# Mutating a nanobody against a helical face of HPF

The site on the Skermanella ribosome hibernation-promoting factor (HPF/YfiA family) posed a problem of mixed chemistry. Its helices presented leucine, phenylalanine and valine among lysines, arginines and a few acids. A binder had to cover the nonpolar groups without stripping water from neighboring charges and leaving them unpaired.

Target sequence: MKTPLKITFKNLDPSPALKARIGEKAAKLERFCEHIVACRVVVERPHGNRQQGNLYQVTVGMTVPGGELVADGVHEDAHAALRAAFDAAVRRLEDHVRRQRLDVKRHEPASHQTT

Starting nanobody: QVQLQESGGGLVAAGGSLRLSCAASGNVSSIKASGWYRQAPGKERELVASIYKLGGTEYADSVKGRFTISRDNAKNTVYLAMASLKPEDTAVYYCAANVNFGGLFDSDTADGYKYWGQGTQVTVSS

Here is the predicted structure of the unmutated complex.
């Protein structure tokens, strides 16, 4: 992955296998959207090992032109939470690019468009 | 559902050029990524090039600098421009599409490419 990637584990031990999986998904996300400048992933278990609090929350932060985007996923299974977070990140990126295209049209009068 | 149709294959001399086309129809707005794969006789299918909805591209090392993937959104068509062709490029070339990028992160098929064309033969003579 060419883009800087920071992975943080909160309230659980770092997992080499999970780090590897996050790296693979972040690399795919970078290929999906070439405008990403930096990516940050936080994996946490708010309640540690307790069964009631055995949810994983995964947060994907993305630095892009025009700002910062954040998406998350929550699931009892870490891999499912990871998939949900990255799926949400894809949607956030699509929405961001769409809004930028609309903003450009408002700021560029039609006389400047040749196509 | 998405239908994919390749064209542009054929016989070409080494050093020559071809441009493959992949026209998509059906629910084309759902496409998140498109790719070209190839399979030579007796070999496994391999990725040649991919293009993602928001502009990213990817190439196999064996084709970097010689092949270019591009997309025309108005025609819903993905192209593979092949230059400096070599006999080892001889293969059936397949177009593929991922229509739900979230599927790449689910338990579905590898890389989430669910739709495939029927293939077009490229033969490079020495």
């Amino acid at each position: 992955m060419k883009t800087p990637l920071k992975i943080t584990f909160k309230n659980l031990d770092p997992s080499p296998a999970l780090k590897a999986r996050i790296g693979e998904k972040a690399a795919k996300l970078e290929r999906f959207c070439e405008h990403i400048v930096a990516c940050r992933v936080v994996v946490e278990r708010p309640h540690g090992n307790r069964q009631q609090g055995n949810l994983y929350q995964v947060t994907v932060g993305m630095t892009v032109p025009g700002g910062e985007l954040v998406a998350d996923g929550v699931h009892e299974d870490a891999h499912a939470a990871l998939r949900a977070a990255f799926d949400a990140a894809v949607r956030r990126l699509e929405d961001h690019v769409r809004r930028q295209r609309l903003d450009v049209k408002r700021h560029e009068p039609a006389s400047h468009q040749t196509t | 559902q998405v239908q994919l149709q390749e064209s542009g294959g054929g016989l070409v001399a080494a050093g020559g050029s071809l441009r493959l086309s992949c026209a998509a129809s059906g629910n084309v707005s759902s496409i998140k990524a498109s790719g070209w794969y190839r399979q030579a006789p007796g070999k496994e299918r391999e990725l040649v090039a991919s293009i993602y909805k928001l502009g990213g591209t990817e190439y196999a090392d064996s084709v970097k600098g010689r092949f270019t993937i591009s997309r025309d959104n108005a025609k819903n068509t993905v192209y593979l421009a092949m230059a400096s062709l070599k006999p080892e490029d001889t293969a059936v070339y397949y177009c593929a599409a991922n229509v739900n990028f979230g599927g790449l992160f689910d338990s579905d098929t590898a890389d989430g490419y669910k739709y495939w064309g029927q293939g077009t033969q490229v033969t490079v003579s020495s």

Every structure and outcome here came from computation, with no assay behind it. Numbering is sequential along each chain rather than by an antibody scheme, and residues belong to the binder unless marked as the target's.

At the start, K32 in CDR1 and K53 in CDR2 formed salt bridges with target E94. Also in CDR2, Y52, G56 and E58 engaged target R31, while Y52, K53 and L54 gathered around target F32. In CDR3, F101 rested on target V90, F105 lay against target K25 and K28, and D106 paired with target R83.

## 1. Y52H + F101Y

Y52H + F101Y scored far below the starting design. Y52 had covered target R31 and F32 and hydrogen-bonded to the arginine, while F101 had met target V90. The variant could not be placed reliably, leaving its contacts unknown. Histidine offers less surface and tyrosine brings a hydroxyl to a nonpolar contact, so either could have been responsible.

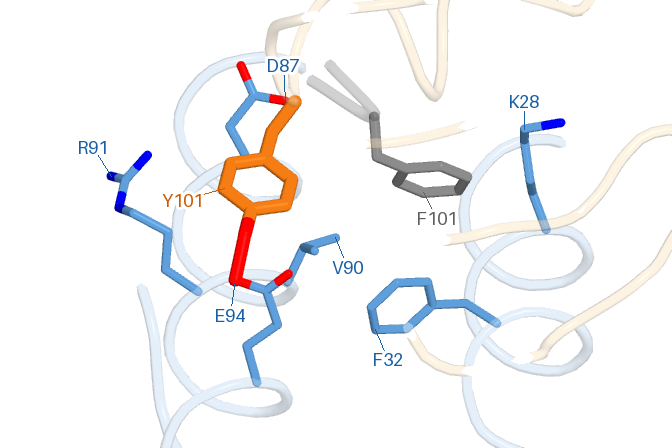
F101Y is shown near target F32, D87 and V90, with the old side chain gray, the new one orange and target residues blue. Here and below, any dashes link polar atoms that lie close in one sampled model; some don't hold up in repeat predictions, and the text doesn't count them.

## 2. N98A + F105G

Predicted affinity rose with N98A + F105G, which became the best design so far. Position 98 in CDR3 made no lasting target contact before or after. F105 had leaned on target K25 and K28, whereas G105 only grazed the latter. Elsewhere, F101 gained packing against target L29 and F86, and L54 lost its backbone hydrogen bond to target F32. Removing a bulky ring may have let CDR3 seat F101 more fully, although the effects of the two mutations were not separated.

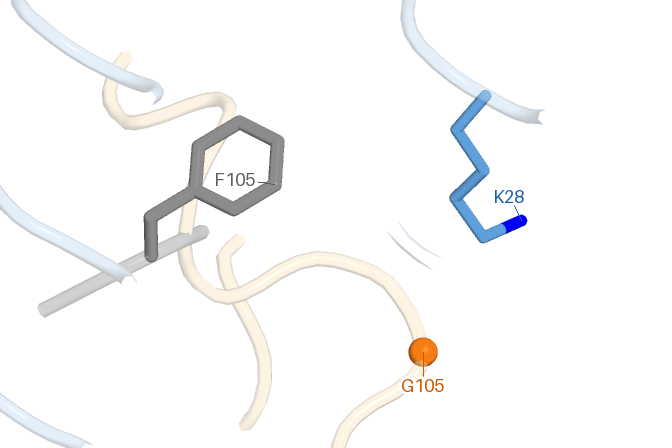
F105G is shown beside target K28, with the old binder laid onto the new pose.

## 3. L54F + T109S

Adding L54F + T109S was predicted to stabilize the complex, and both were carried forward with N98A + F105G as the best design so far. L54 had contacted target F32, C33 and V97, and F54 now lay against target F32, E94 and V97. In CDR3, T109 had lacked a steady partner, while S109 brushed target R83. D106 also gained packing against target R21. The broader ring plausibly suited the nonpolar patch, but serine may have contributed through the loop.

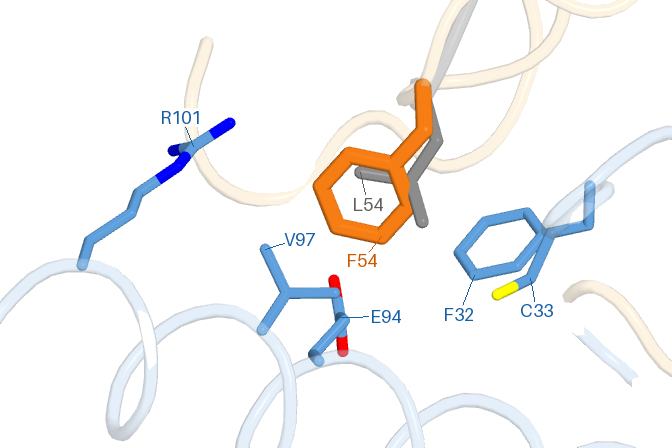
L54F is shown among target F32, C33, E94 and V97.

## 4. G102A + G105F

The calculation strongly disfavored G102A + G105F relative to variant 3. The G102 backbone had hydrogen-bonded to target K25 and D87, and G105 had skimmed target R21 and K28. No dependable pose emerged. Glycine allows tight turns and close approach, so either added side chain might have distorted this stretch of CDR3.

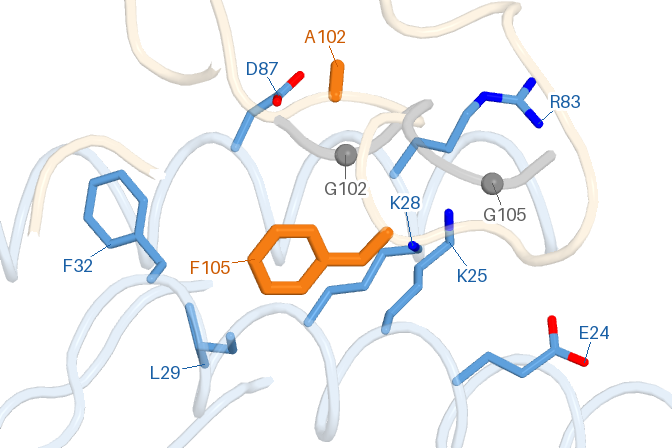
G102A + G105F is overlaid on the earlier pose near target K25, K28 and D87.

## 5. F101W + S109I

With F101W + S109I, predicted binding was much weaker than for variant 3. F101 had nestled among target K28, L29, F32, F86 and V90, its backbone hydrogen-bonded to target D87, while S109 had only grazed target R83. The new arrangement was uncertain. Tryptophan may have been too large for that hollow, though a cost from isoleucine could not be excluded.

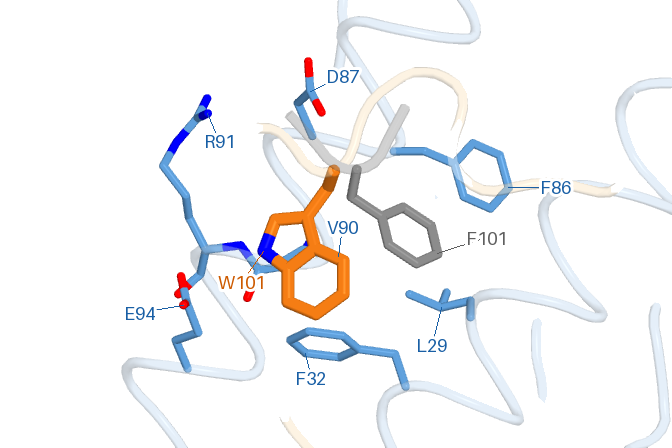
F101W is overlaid on the earlier pose among target L29, F32, F86 and V90.

## 6. K53R + G105F

K53R + G105F scored far below variant 3. K53 had lain against target F32 and formed a salt bridge with target E94, and G105 had made only glancing contacts. The variant found no convincing placement. Arginine preserved the charge, so the likelier problems were its broader tip or the ring restored at 105.

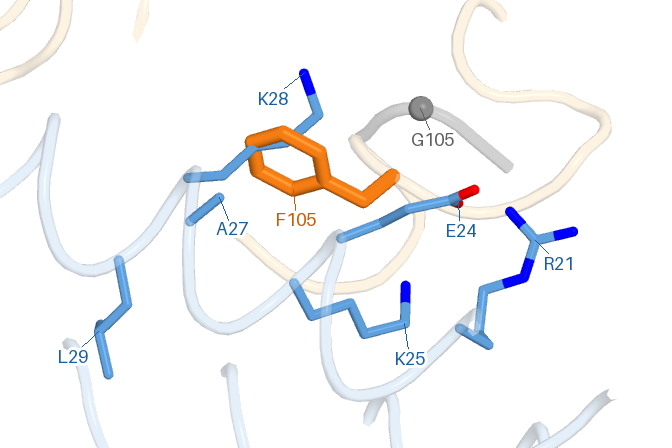
G105F is overlaid on the earlier pose near target R21, E24, K25 and K28.

## 7. N100S + G105F

Predicted affinity fell sharply when N100S + G105F was made in variant 3. N100 had only brushed target D87, and G105 target R21 and K28, and their replacements could not be located with confidence. Every variant restoring F105 had fared badly, which suggested crowding. However, each carried another mutation, and the starting design had accommodated that ring.

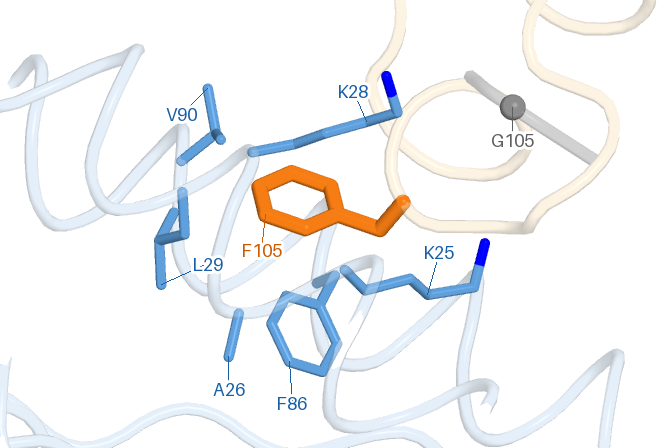
G105F is overlaid on the earlier pose near target K25, K28, L29 and F86.

## 8. K32N + K53E

K32N + K53E was predicted to destabilize the complex greatly compared with variant 3. Both lysines had paired with target E94, with K32 also touching target V90 and K53 touching target F32. No reliable structure resulted. Neutralizing one charge and reversing the other probably replaced attraction to that glutamate with repulsion.

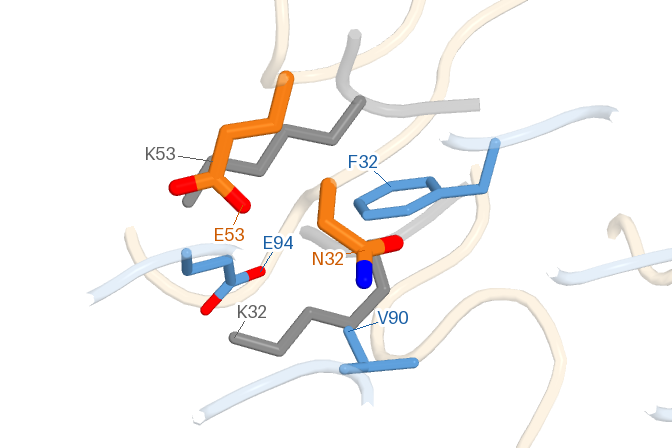
K32N + K53E is shown with target F32, V90 and E94.

## 9. T57M + F101P

T57M + F101P was heavily disfavored against variant 3. T57 in CDR2 had scarcely reached target R31, whereas F101 had filled the space among target L29, F32, F86 and V90. The variant's position remained unresolved. Proline lacks both an aromatic ring and a backbone NH, making it the more plausible cause, though methionine was not tested alone.

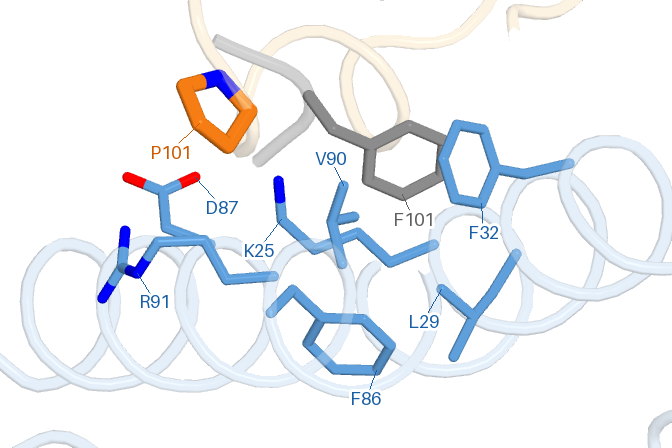
F101P is shown among target L29, F32, F86, D87 and V90.

## 10. Y52Q + K53H

Y52Q + K53H gave far weaker predicted binding than variant 3. Y52 had spread across target K28, R31 and F32, and K53 had paired with target E94. No trustworthy contacts could be read afterward. Glutamine has no aromatic face and histidine is mostly uncharged at neutral pH, so both packing and charge pairing may have suffered.

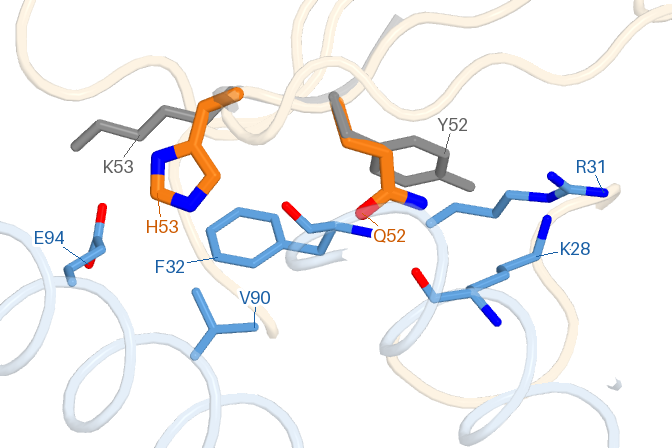
Y52Q + K53H is overlaid on the earlier pose with target K28, R31, F32 and E94.

## 11. F54I + T57P

The F54I + T57P variant scored far below the best design so far, still variant 3. F54 had covered target F32, E94 and V97, while T57 had lightly touched target R31. The calculation did not settle on a pose. Isoleucine might have covered the patch less well, or proline might have bent the CDR2 backbone out of position.

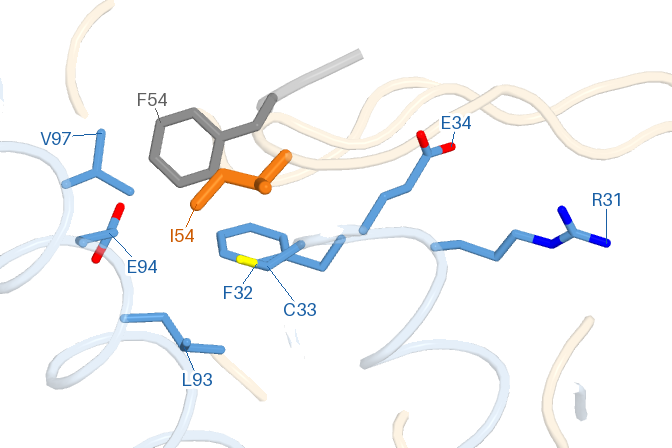
F54I is overlaid on the earlier pose near target F32, E94 and V97.

## 12. K32R + K53V

With K32R + K53V, predicted affinity fell far below that of variant 3. The lysines had combined packing with salt bridges to target E94, and the geometry of their replacements was uncertain. Valine is short and uncharged, and arginine at 32 apparently either failed to compensate or fitted poorly itself.

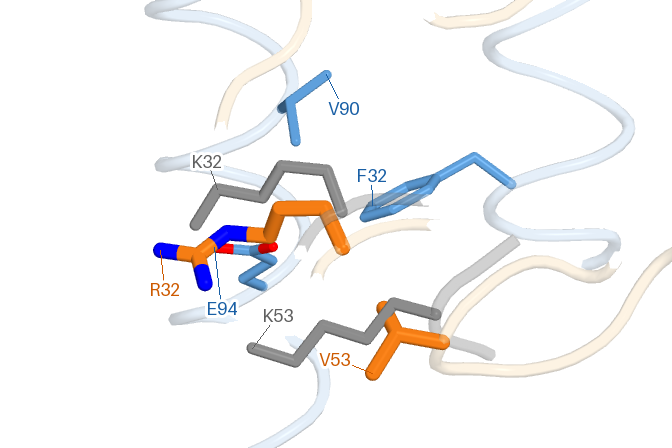
K32R + K53V is shown beside target F32, V90 and E94.

## 13. K32V + D106L

K32V + D106L scored below variant 3. V32 only grazed target F32, V90 and E94, losing the lysine's salt bridge. D106 had formed salt bridges with target R21, K25 and R83, but L106 merely brushed target E24. Elsewhere, D108 picked up a salt bridge with target R83, and Y52 lost its packing against target K28. The lost charge pairs probably outweighed the new one.

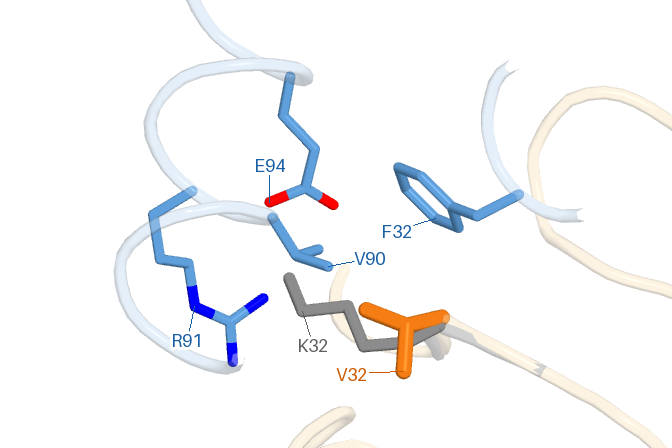
K32V is shown near target F32, V90, R91 and E94.

## 14. K53L + G102S

Relative to variant 3, K53L + G102S was predicted to destabilize the complex severely. K53 had paired with target E94, and the G102 backbone had bonded to target K25 and D87. No clear binding mode remained. Leucine could mimic lysine's hydrocarbon stem but not its charge, and serine may have hindered the loop's close approach.

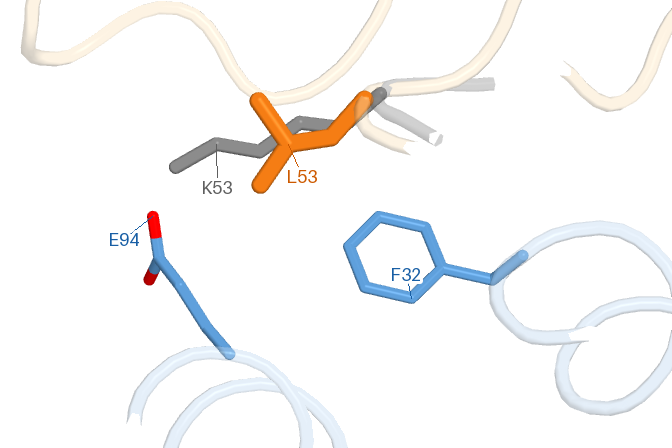
K53L is shown beside target F32 and E94.

## 15. F54W + F101V

Predicted binding was much weaker for F54W + F101V than for variant 3. Both phenylalanines had contacted target F32, with F54 extending to target V97 and F101 to target L29 and F86. The variant lacked a credible pose. Both replacements were still hydrophobic, which suggested that size and shape mattered at one or both positions.

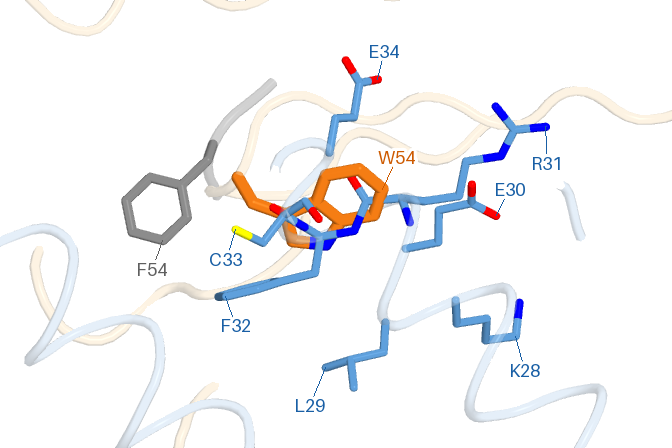
F54W is overlaid on the earlier pose near target R31, F32 and C33.

## 16. F54V + G103E

F54V + G103E was strongly disfavored compared with variant 3. F54 had spanned target F32, E94 and V97, and G103 in CDR3 had skimmed target K25 and R83. The new contacts could not be established. Although glutamate might seem suited to those basic neighbors, any attraction may have been outweighed by loop strain or by valine's shorter reach.

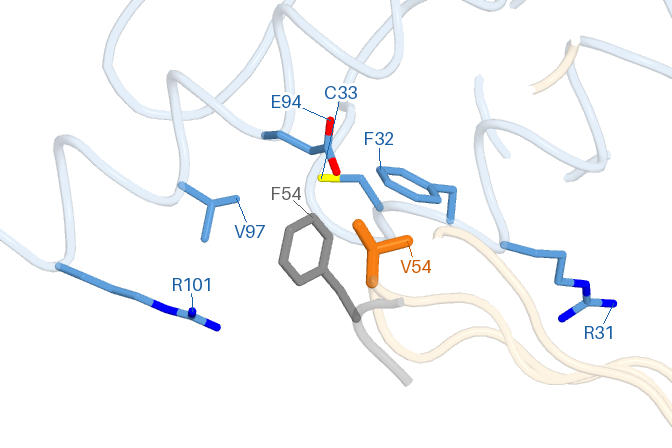
F54V is overlaid on the earlier pose with target F32, E94 and V97.

## 17. F54I + S109D

Predicted affinity dropped steeply from variant 3 with F54I + S109D. I54 still met target F32 and V97 but no longer target E94. Where S109 had brushed target R83, D109 formed a salt bridge with target K28, and D106 lost its packing against target R21. The new charge pair may have drawn CDR3 out of place while isoleucine covered less surface, but these modest changes did not fully explain so large a loss.

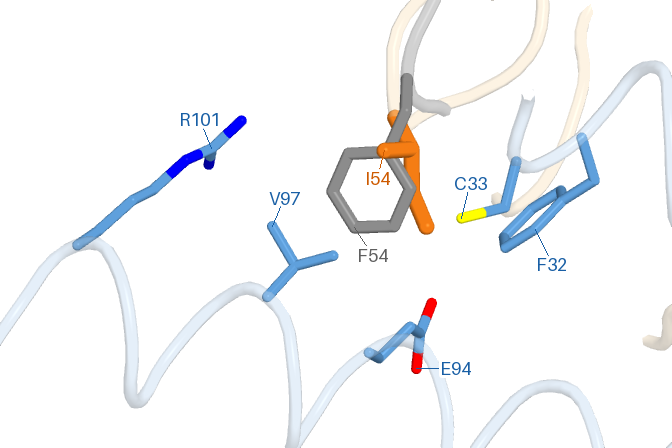
F54I is shown among target F32, C33, E94 and V97.

## 18. G102E + D106E

G102E + D106E scored far below variant 3. In place of glycine's backbone hydrogen bonds, E102 lay against target R83 with its negative charge close to target D87. E106 held no steady contact, giving up the aspartate's salt bridges. K53 also lost packing against target E94, and E58 lost its salt bridge with target K28.

There were gains too: K32 reached target F32, and F54 added a backbone hydrogen bond to that residue and packing against target C33. Repulsion and lost charge pairs probably outweighed them. Whether E106 was too long or was displaced by E102 remained open.

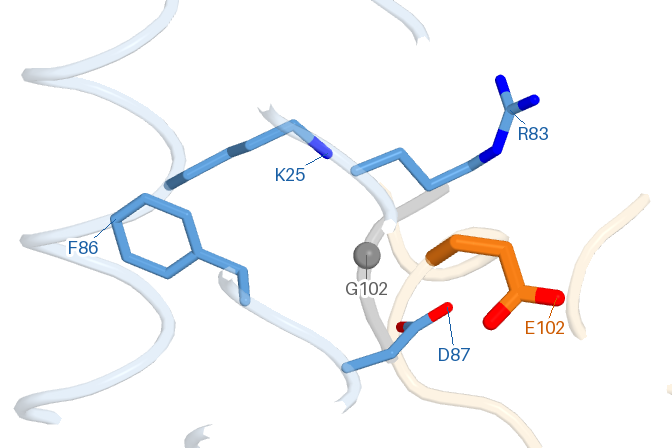
G102E is shown with target K25, R83, F86 and D87.

## The resulting design

Variant 3 was the best overall, carrying L54F + N98A + F105G + T109S. It scored far above the starting design, although confidence in its predicted interface was only moderate.

Final sequence: QVQLQESGGGLVAAGGSLRLSCAASGNVSSIKASGWYRQAPGKERELVASIYKFGGTEYADSVKGRFTISRDNAKNTVYLAMASLKPEDTAVYYCAAAVNFGGLGDSDSADGYKYWGQGTQVTVSS

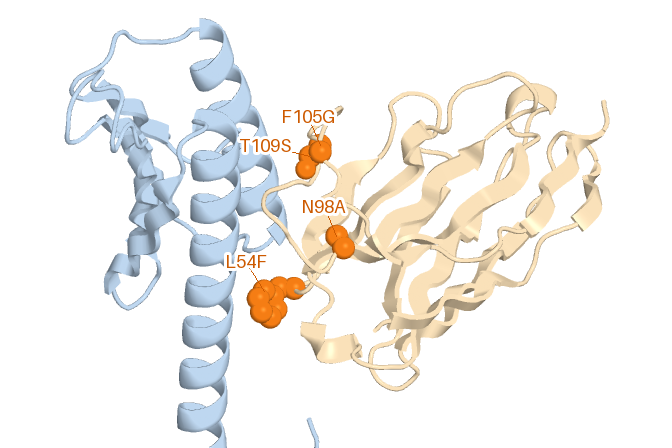
The final complex is shown with the target pale blue, the binder pale orange and the side chains that differ from the start as orange spheres.

## What this target wants from a binder

The predictions favored an aromatic core flanked by complementary charges. Phenylalanine at 101 sat among target L29, F32, F86 and V90, phenylalanine at 54 spanned target F32 and V97, and tyrosine at 52 lay across target K28, R31 and F32. Around them, lysines at 32 and 53 paired with target E94, glutamate at 58 with target K28, and aspartate at 106 with target R21, K25 and R83.

The calculation also favored a glycine-rich CDR3, with G102 offering its backbone to target K25 and D87, and with G103 and G105 on either side of L104, which rested on target K28.

Disfavored variants replaced the final design's aromatics, removed paired charges, enlarged the loop glycines, introduced proline, or put an acid beside target D87 or E94. Since mutations always came in pairs, these preferences for individual positions remain inferences from the predictions.